Minibinder substitutions against an MBL fold metallo-hydrolase from Methanomicrobiaceae

Target sequence: MMFTVTEVYNNAGNKPDVIFDFGFACFIKEAGILFDTGAKEDVLRKNMSLLGINPDEIKAVFLSHDHWDHNGGAGILKGLSSSIKSYALESFSDETLDLLSKNTDLNIVSGWEEIMPGFFSTGPLGDDIIEQSLAIKKDSGFVVIAGCSHPHIKNILSFVRERGDVSGLIGGLHDVSDEDIKSLSKIPYLAPSHCTKRLDEIKESYPDNFREGGAGVTHNFS

Starting binder, 83 residues: MTLLEQVAQLLLEFRANGGMSEEEARRKAEPFSDVSEAEFQRQLAAVYDLSLTDPALSVLTDEDFSDVPDQYSIFQRRRRRAQ

The predicted pose of the binder on its target:
């Protein structure tokens, strides 16, 4: 399965005219999946437009966790098709769940689940800040997209690795321990960004596997 | 002091002290005990916007907005579990 992941929202980037802002979102054009929504609806809309992505292309929205810099653009769903599927966790606030239920076909994910062919949610992971990640099945292993990795990336990867190899990682890693950094070994495509701490150390540890992330960056998986 | 100003002050105090111990974070979170997680998140968003233009908040970085919210959220979840 061939697919692209376009980062439509990130703290930094290198594309002219794309707005940089605190938050994360990416769009998988072949599946119509919007992964997170960044912090502000107007920024999300403008970046999508600049990147050639019409909001009408959205077929599903996947919210990793219920923080302002990931759910803040969810207003983009108002006025779109109510048949758009949303994937959320029971732990999200009533406010977030009400917005999703009023505007989408809301689906609460409770565990490892194939949400569409080849696309899996990890379900809720973590104890304190509960987060889901997206795992996209390839012949070479899963490509994992994480919002912030509040459960720690080592734990997210351990969970996915029970189900297959990991061939790519995109998104926020937040606080990374030494064990978190070690867990990134043997992942041939590493594009951490957004809230990731110790980013230079990760790049130095895996220089051949490291890819720049950022608003406007497109990752191609063939 | 408005809730917005209280959240801004929390971030400035966290930065000025180089972070907080778990006990210190618990004490700083007590004035927010009646504030829902959703409302706290809205105030964080508003403080971030203010920090882009207000010289008093311009010292705050992306890292400051990551660290304090996580410590606050962790404290609130642990407090609810202990009840």
């Amino acid at each position: 399965m061939m697919f692209t992941v376009t980062e439509v929202y990130n703290n930094a980037g290198n594309k002219p005219d794309v707005i940089f802002d605190f938050g994360f979102a990416c769009f998988i054009k072949e599946a119509g999946i919007l992964f997170d929504t960044g912090a502000k609806e107007d920024v999300l809309r403008k970046n999508m437009s600049l990147l050639g992505i019409n909001p009408d292309e959205i077929k599903a929205v996947f919210l990793s966790h219920d923080h302002w810099d990931h759910n803040g653009g969810a207003g983009i769903l108002k006025g779109l098709s109510s048949s758009i599927k949303s994937y959320a966790l029971e732990s999200f606030s009533d406010e977030t769940l009400d917005l999703l239920s009023k505007n989408t076909d809301l689906n609460i994910v409770s565990g490892w689940e194939e949400i569409m062919p080849g696309f899996f949610s990890t379900g809720p992971l973590g104890d304190d800040i509960i987060e889901q990640s997206l795992a996209i099945k390839k012949d070479s292993g899963f490509v994992v997209i994480a919002g912030c990795s509040h459960p720690h990336i080592k734990n997210i990867l351990s969970f996915v690795r029970e189900r297959g190899d990991v061939s790519g990682l995109i998104g926020g890693l937040h606080d990374v321990s030494d064990e978190d950094i070690k867990s990134l070994s043997k992942i041939p495509y590493l594009a951490p960004s957004h809230c990731t701490k110790r980013l230079d150390e990760i790049k130095e540890s895996y220089p051949d596997n490291f890819r720049e992330g950022g608003a406007g960056v497109t990752h191609n998986f063939s | 002091m408005t809730l917005l100003e209280q959240v801004a002050q929390l971030l400035l105090e966290f930065r000025a002290n180089g972070g907080m111990s778990e006990e210190e974070a618990r004490r700083k979170a007590e004035p927010f005990s009646d504030v829902s997680e959703a409302e706290f998140q809205r105030q964080l968003a508003a403080v971030y916007d203010l920090s882009l233009t207000d010289p008093a908040l311009s010292v705050l970085t992306d890292e400051d907005f990551s660290d304090v919210p996580d410590q606050y959220s962790i404290f609130q979840r642990r407090r609810r579990r202990a009840q």

The site on the hydrolase is made almost entirely of loops. It presents the aromatic target residues Phe22 and Trp68, the histidines His67, His150 and His174, an acidic stretch at Asp127 and Asp128 next to Ile129, and the charges of Lys40, Glu95 and Lys197. The binder meets it with helices 3 and 4. All structures and binding effects here are computational predictions, with no experimental measurements behind them.

Each round is built on and compared with the current lead, initially the starting binder. Residues belong to the binder unless marked as the target's.

Round 1 changes Asp49 to Gln, and the predicted call is worse. Asp49, on helix 3, forms a salt bridge with target Lys40, which the neutral glutamine only grazes. Phe65 also loses its contact with target Phe22. The lost charge pairing is the likely cost, and Asp49 stays.

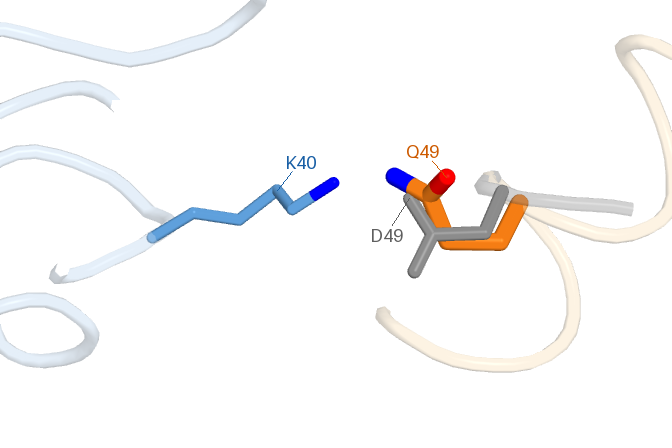
Asp49 to Gln beside target Lys40, with the old side chain in gray, the new one in orange and the target in blue. In every panel, a dashed line is a polar contact in that particular model; the text follows the consensus of the predictions, so the two can differ.

Under round 2's Glu63 to Asp and Ser66 to Ala, both on helix 4, predicted affinity holds steady. The shorter Asp63 still lies against target Lys197 but no longer forms the salt bridge, while alanine, like serine, makes only glancing contact at 66. The bridge seems dispensable in this setting. Neither substitution is kept.

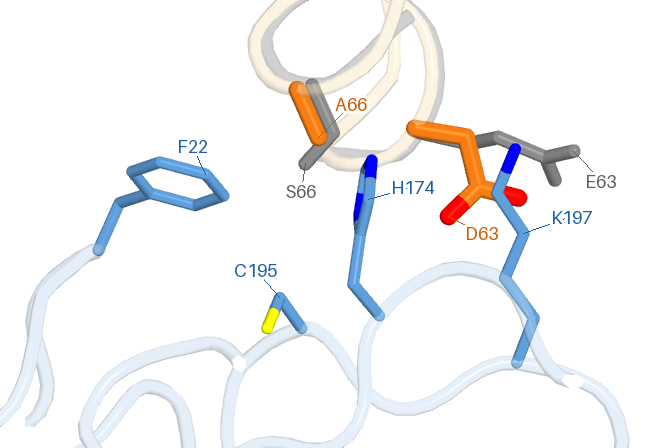
Glu63 to Asp and Ser66 to Ala with target Phe22, His174, Cys195 and Lys197.

Round 3 takes Arg42 to Phe, and predicted affinity is greatly diminished versus the current lead. Arg42, on helix 3, pairs with target Glu95, whereas the variant has no reliable placement on the target. A rigid, nonpolar ring may suit this acidic spot poorly, though no new contacts are available to show it. Arg42 stays.

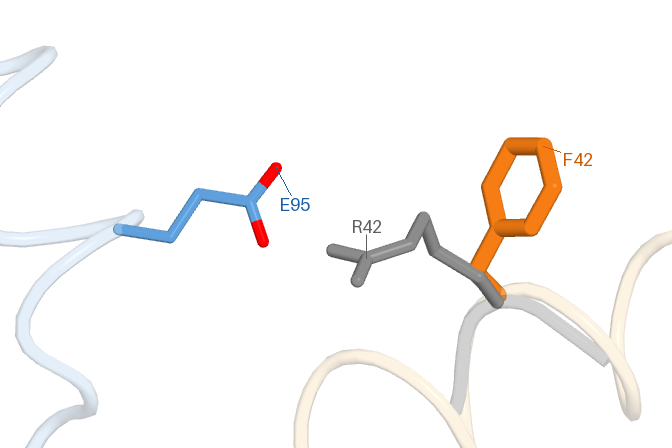
Arg42 to Phe, laid onto the earlier design's pose, near target Glu95.

After Leu44 to Trp, Tyr48 to Ile and Ile74 to Lys in round 4, the modelled interface is plausibly far less stable. In the lead, Leu44 and Tyr48 rest on target Trp68, Tyr48 also meets target Phe22, and Ile74 lies against target Asp128. The variant cannot be docked with confidence and is dropped. Reshaping the packing around target Trp68 could be responsible, but no substitution is isolated.

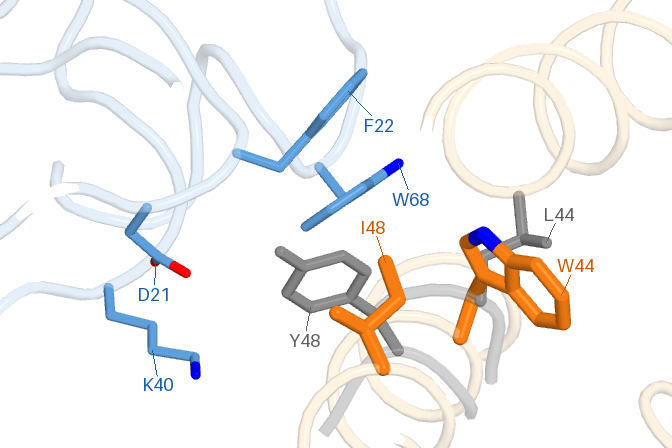
Tyr48 to Ile and Leu44 to Trp with target Asp21, Phe22, Lys40 and Trp68.

Round 5 combines Arg15 to Ala, Ala29 to Phe and Asp62 to Phe, and the predicted call is better. Positions 15 and 29, on helices 1 and 2, have no lasting target contact before or after. On helix 4, Phe62 trades the aspartate's hydrogen bond to target Asn11 for packing against that residue and target Phe22, and Tyr48 gains hydrogen bonds to target Asp21 and the target Phe22 backbone. A ring beside a ring is an appealing explanation, although the distant substitutions may contribute through the fold. All three enter the current lead.

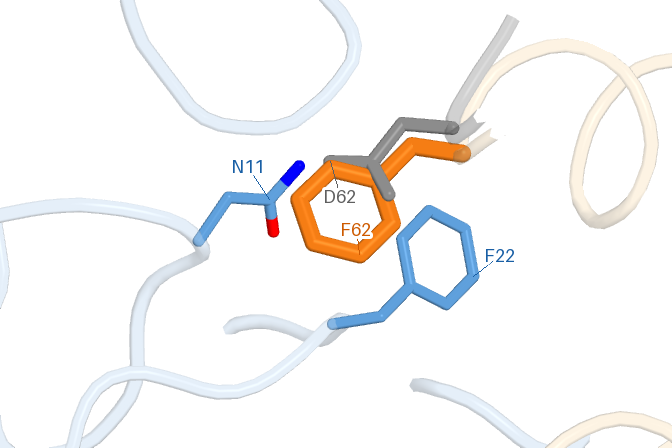
Asp62 to Phe against target Asn11 and Phe22.

Under Arg42 to Lys and Arg78 to Lys in round 6, affinity is predicted to stay about level. Lys42 makes no sustained contact, and Lys78, on helix 4, only brushes target Asp128, so both salt bridges go at no evident net cost. Losing the bridge to target Glu95 is therefore unlikely to explain round 3 by itself; a flexible, positive side chain may be enough at 42. The lead keeps its arginines.

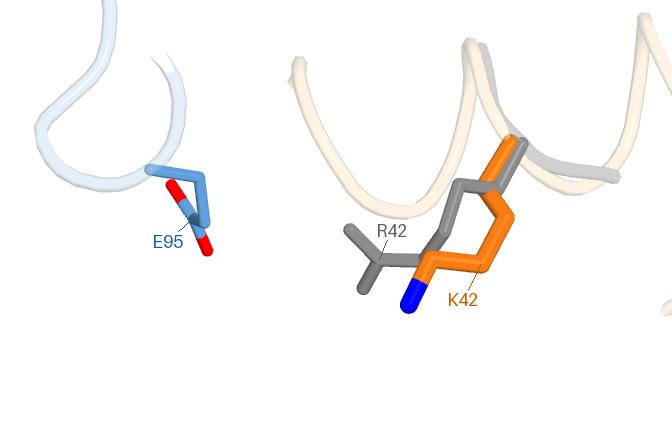
Arg42 to Lys near target Glu95.

Round 7 pairs Ser66 to Asp with Asp70 to Ser, and predicted affinity is improved over the current lead. Asp66 keeps the contact with target Phe22, reaches target Cys195 and makes a backbone hydrogen bond with target His174. Ser70 gives up the aspartate's hydrogen bonds to target His67 and His174 but still touches target Ile129. The acid in effect moves one turn along helix 4, where it may fit better. Both substitutions are carried forward and share the credit.

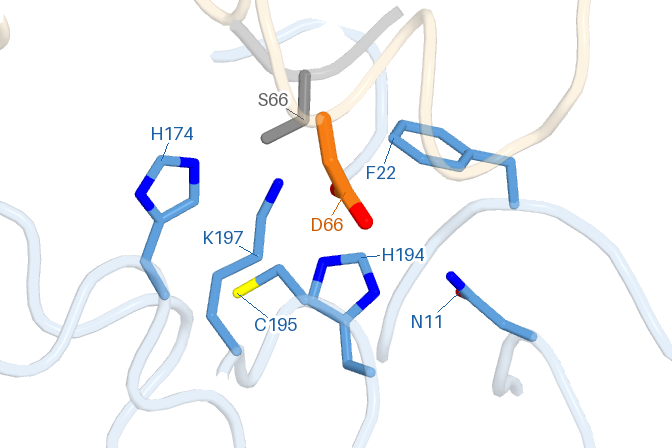
Ser66 to Asp among target Asn11, Phe22, His174, His194, Cys195 and Lys197.

With Glu37 to Leu, Asp66 to Glu and Arg80 to Glu in round 8, the predicted interface is plausibly much less stable. In the lead, Glu37 on helix 3 hydrogen bonds to target His67, while Arg80 has no regular partner. No dependable complex emerges, so removing that bond cannot be separated from lengthening the acid at 66 or reversing the charge at 80. The lead is unchanged.

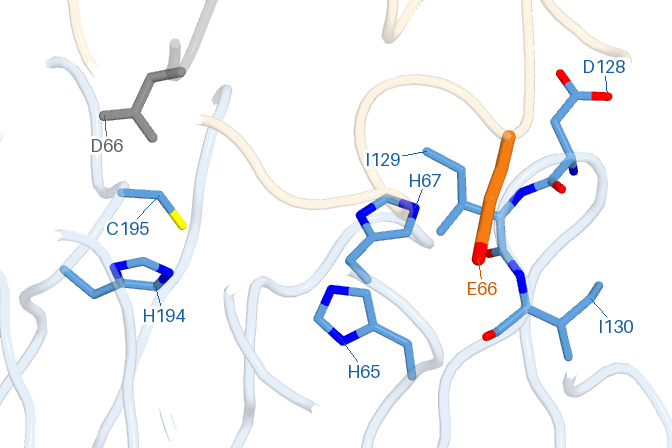
Asp66 to Glu, laid onto the earlier design's pose, with target residues including His67, Asp128, His194 and Cys195.

Round 9 makes Glu37 to Lys and Arg79 to Leu, and the predicted call is far worse. These replace the hydrogen bond partner of target His67 and an arginine that, in this lead, bridges to target Asp128. Again the binder finds no convincing position, and the variant is discarded. Glu37 is changed in both this round and the previous one, which suggests a role without isolating it.

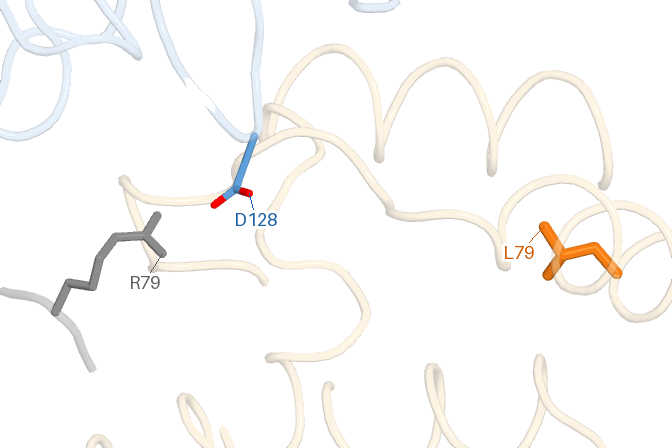
Arg79 to Leu, laid onto the earlier design's pose, near target Asp128.

Under Gln41 to Glu in round 10, predicted affinity goes down. Gln41, on helix 3, hydrogen bonds to target His67 and the target Trp68 backbone. Glutamate keeps the backbone bond and packs on both residues but loses the bond to the histidine. It has no amide hydrogen to donate and brings negative charge toward a loop containing target Asp66 and Asp69, either of which could hurt. Gln41 stays.

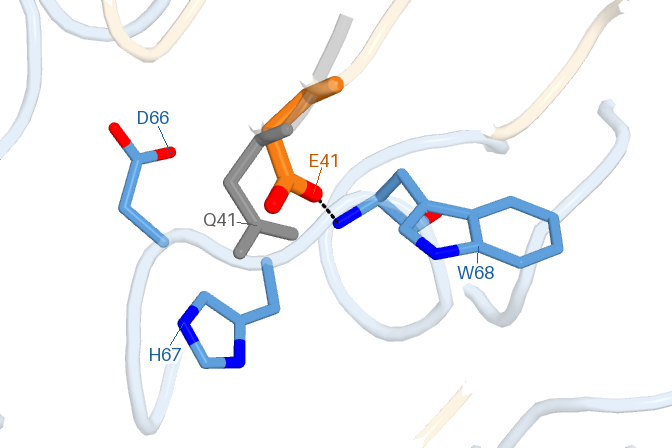
Gln41 to Glu beside target Asp66, His67 and Trp68.

Round 11 takes Pro69 to Leu, and predicted affinity is greatly improved over the current lead. The proline touches target His150, whereas leucine packs against target His67 and Trp68. Gln41 also gains a hydrogen bond to the target Asp66 backbone, and Glu63 bridges to target Lys197. Leucine probably helps by covering ring faces with nonpolar surface, and restoring a backbone NH may steady helix 4. Leu69 joins the lead.

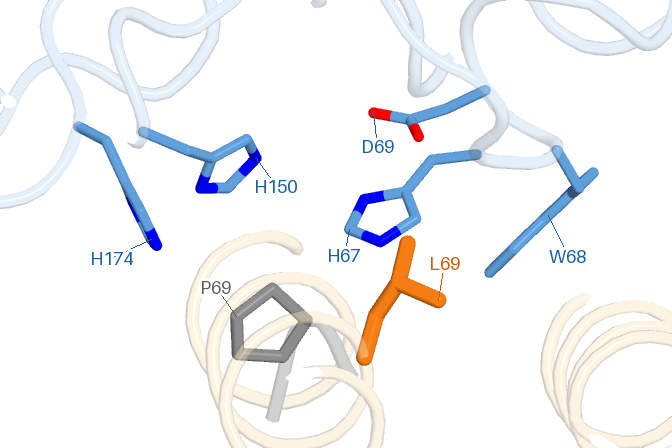
Pro69 to Leu with target His67, Trp68, Asp69, His150 and His174.

Following Ala45 to Met, Asp66 to Ala and Ser70 to Asp in round 12, the modelled interface is plausibly less stable. Met45 touches target Trp68 as alanine does. Ala66 still meets target Phe22 and removes an acid that now lies near target Asp69, while Asp70 regains a hydrogen bond to target His174. These apparently helpful contacts do not explain the decline, though it agrees with round 7 on where the acid is favored. Nothing is kept.

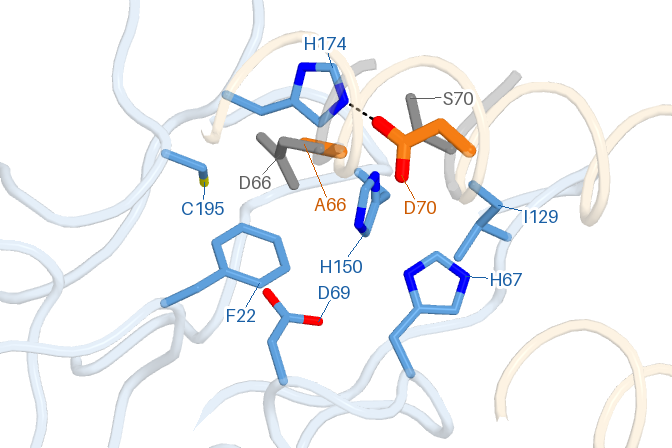
Ser70 to Asp and Asp66 to Ala with target residues including Phe22, Asp69, Ile129 and His174.

Round 13 tries Glu63 to Ile with Arg78 to Lys, and the predicted call is worse. Ile63 loses touch with target Lys197, which pairs with Asp64 instead, and Lys78 hardly reaches target Asp128. Phe62 also comes away from target Asn11 and Phe22, and Tyr48 loses its bond to target Asp21. Since Lys78 was tolerated in round 6, suspicion falls on the isoleucine, although the background differs. The lead stands.

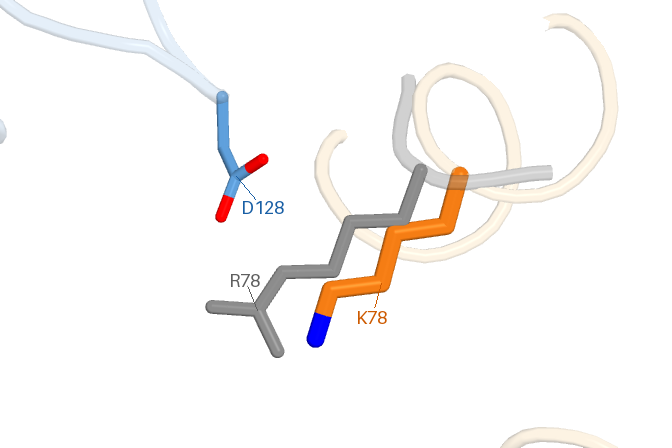
Arg78 to Lys near target Asp128.

Under Arg81 to Ser in round 14, computed affinity holds steady. Arg81, at the end of helix 4, bonds to the target Asp127 backbone and bridges to target Asp128. Serine does neither, but Arg77 takes over the backbone bond, which suggests that the arginines here can cover for one another. The lead retains Arg81.

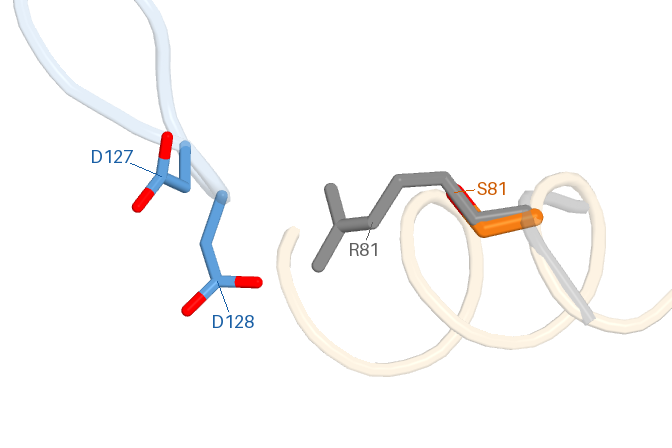
Arg81 to Ser near target Asp127 and Asp128.

Round 15 brings Phe62 to Ile, Asp66 to Arg and Leu69 to Phe, and predicted affinity is sharply diminished versus the current lead. Ile62 keeps target Phe22 but loses target Asn11, and Phe69 meets the same rings as leucine. Arg66 leaves target Phe22 for target His174, Cys195 and Lys197, setting positive charge beside positive charge, and Glu63 loses its bridge to that lysine. Repulsion is a reasonable suspect among the three changes, all of which are dropped.

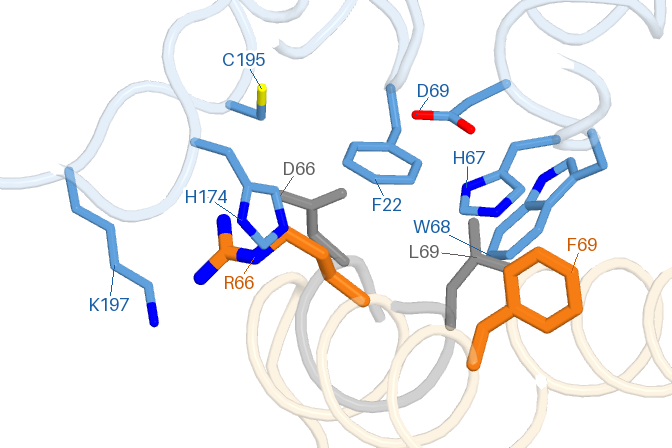
Asp66 to Arg and Leu69 to Phe with target residues including Phe22, His67, Trp68 and Lys197.

After Ala45 to Leu and Asp66 to Ser in round 16, the predicted interface is plausibly less stable. Leu45 lies on target Trp68, but neighboring Leu44 loses its contact with that ring. Ser66 keeps target Phe22 and hydrogen bonds to target His174. As in round 12, a larger residue at 45 accompanies loss of the acid at 66, so either could be the cause. Neither is kept.

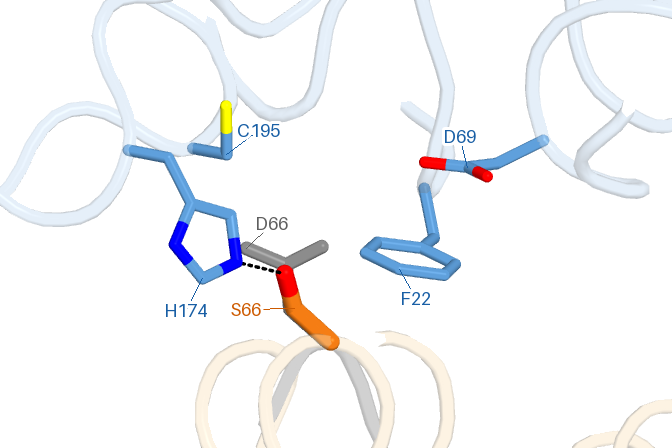
Asp66 to Ser with target Phe22, Asp69, His174 and Cys195.

Round 17 combines Gln41 to Lys, Tyr48 to Val and Arg78 to Ile, and the predicted call is far worse. The substitutions remove the amide that bonds to the target backbone, the tyrosine that bonds to target Asp21 while spanning target Phe22 and Trp68, and a bridge to target Asp128. The variant has no trustworthy bound arrangement and is set aside. As in round 4, losing the ring at 48 may matter, but it is not tested alone.

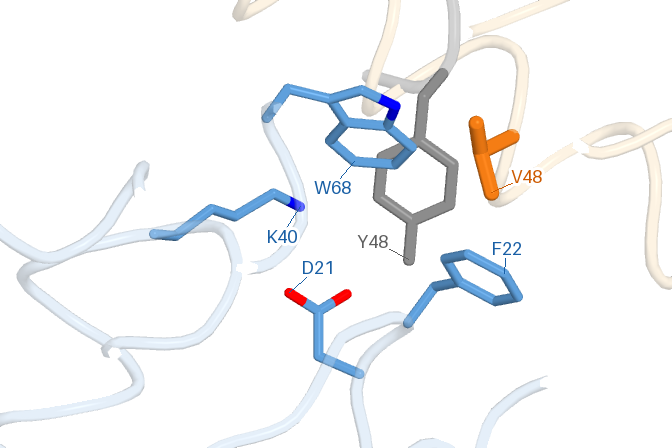
Tyr48 to Val with target Asp21, Phe22, Lys40 and Trp68.

Under Asp66 to Val, Leu69 to Ala and Arg77 to Ser in round 18, predicted affinity goes down steeply. Val66 packs on target Phe22, His174 and Cys195, and Ser77 still hydrogen bonds to target Asp128. Ala69, however, loses target Trp68 and scarcely reaches target His67, and the Gln41 and Glu63 contacts gained in round 11 disappear. That points toward the missing leucine without clearing the other substitutions. None is kept.

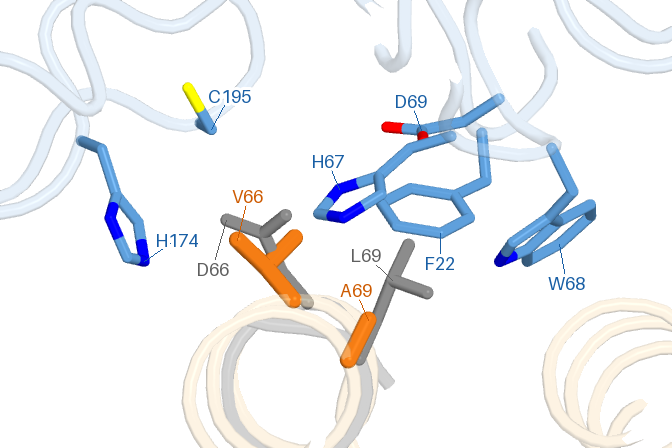
Asp66 to Val and Leu69 to Ala with target residues including Phe22, His67, Trp68 and His174.

The best design overall is the lead from round 11, carrying Arg15 to Ala, Ala29 to Phe, Asp62 to Phe, Ser66 to Asp, Pro69 to Leu and Asp70 to Ser. It is predicted to bind far better than the starting binder, with a confidently modelled interface.

Final sequence: MTLLEQVAQLLLEFAANGGMSEEEARRKFEPFSDVSEAEFQRQLAAVYDLSLTDPALSVLTFEDFDDVLSQYSIFQRRRRRAQ

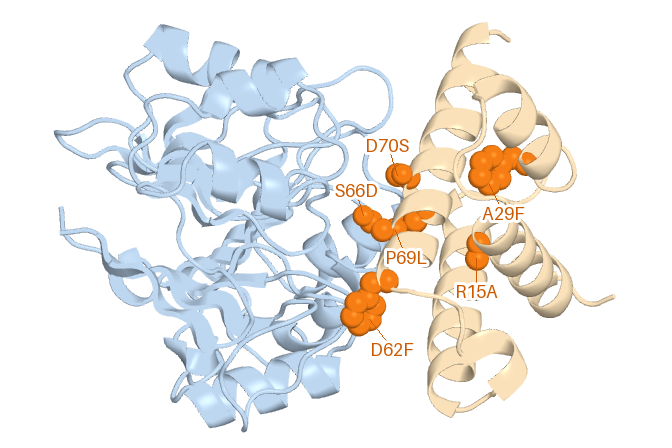
The whole final complex, with the target in pale blue, the binder in pale orange and side chains that differ from the start as orange spheres.

The predictions favor a binder that covers target Phe22 and Trp68 with nonpolar and aromatic side chains. Leucine at 69 has the clearest support. Phe62, Tyr48, Leu44 and a small Ala45 complete this surface along with Phe65, though the first four are tested only in combinations and Phe65 is never varied. Around it, the predictions favor a neutral amide at 41, an acid at 49 facing target Lys40, an acid at 63 near target Lys197, and aspartate at 66 together with serine at 70. Arginine or lysine serves at 42, and the arginines facing target Asp128 tolerate some substitution at 78 or 81.

The predictions disfavor phenylalanine at 42, glutamate at 41, glutamine at 49 and proline at 69. With less certainty, they also argue against replacing Glu37, shrinking Tyr48 or Leu69, enlarging Ala45, or placing positive charge at 66.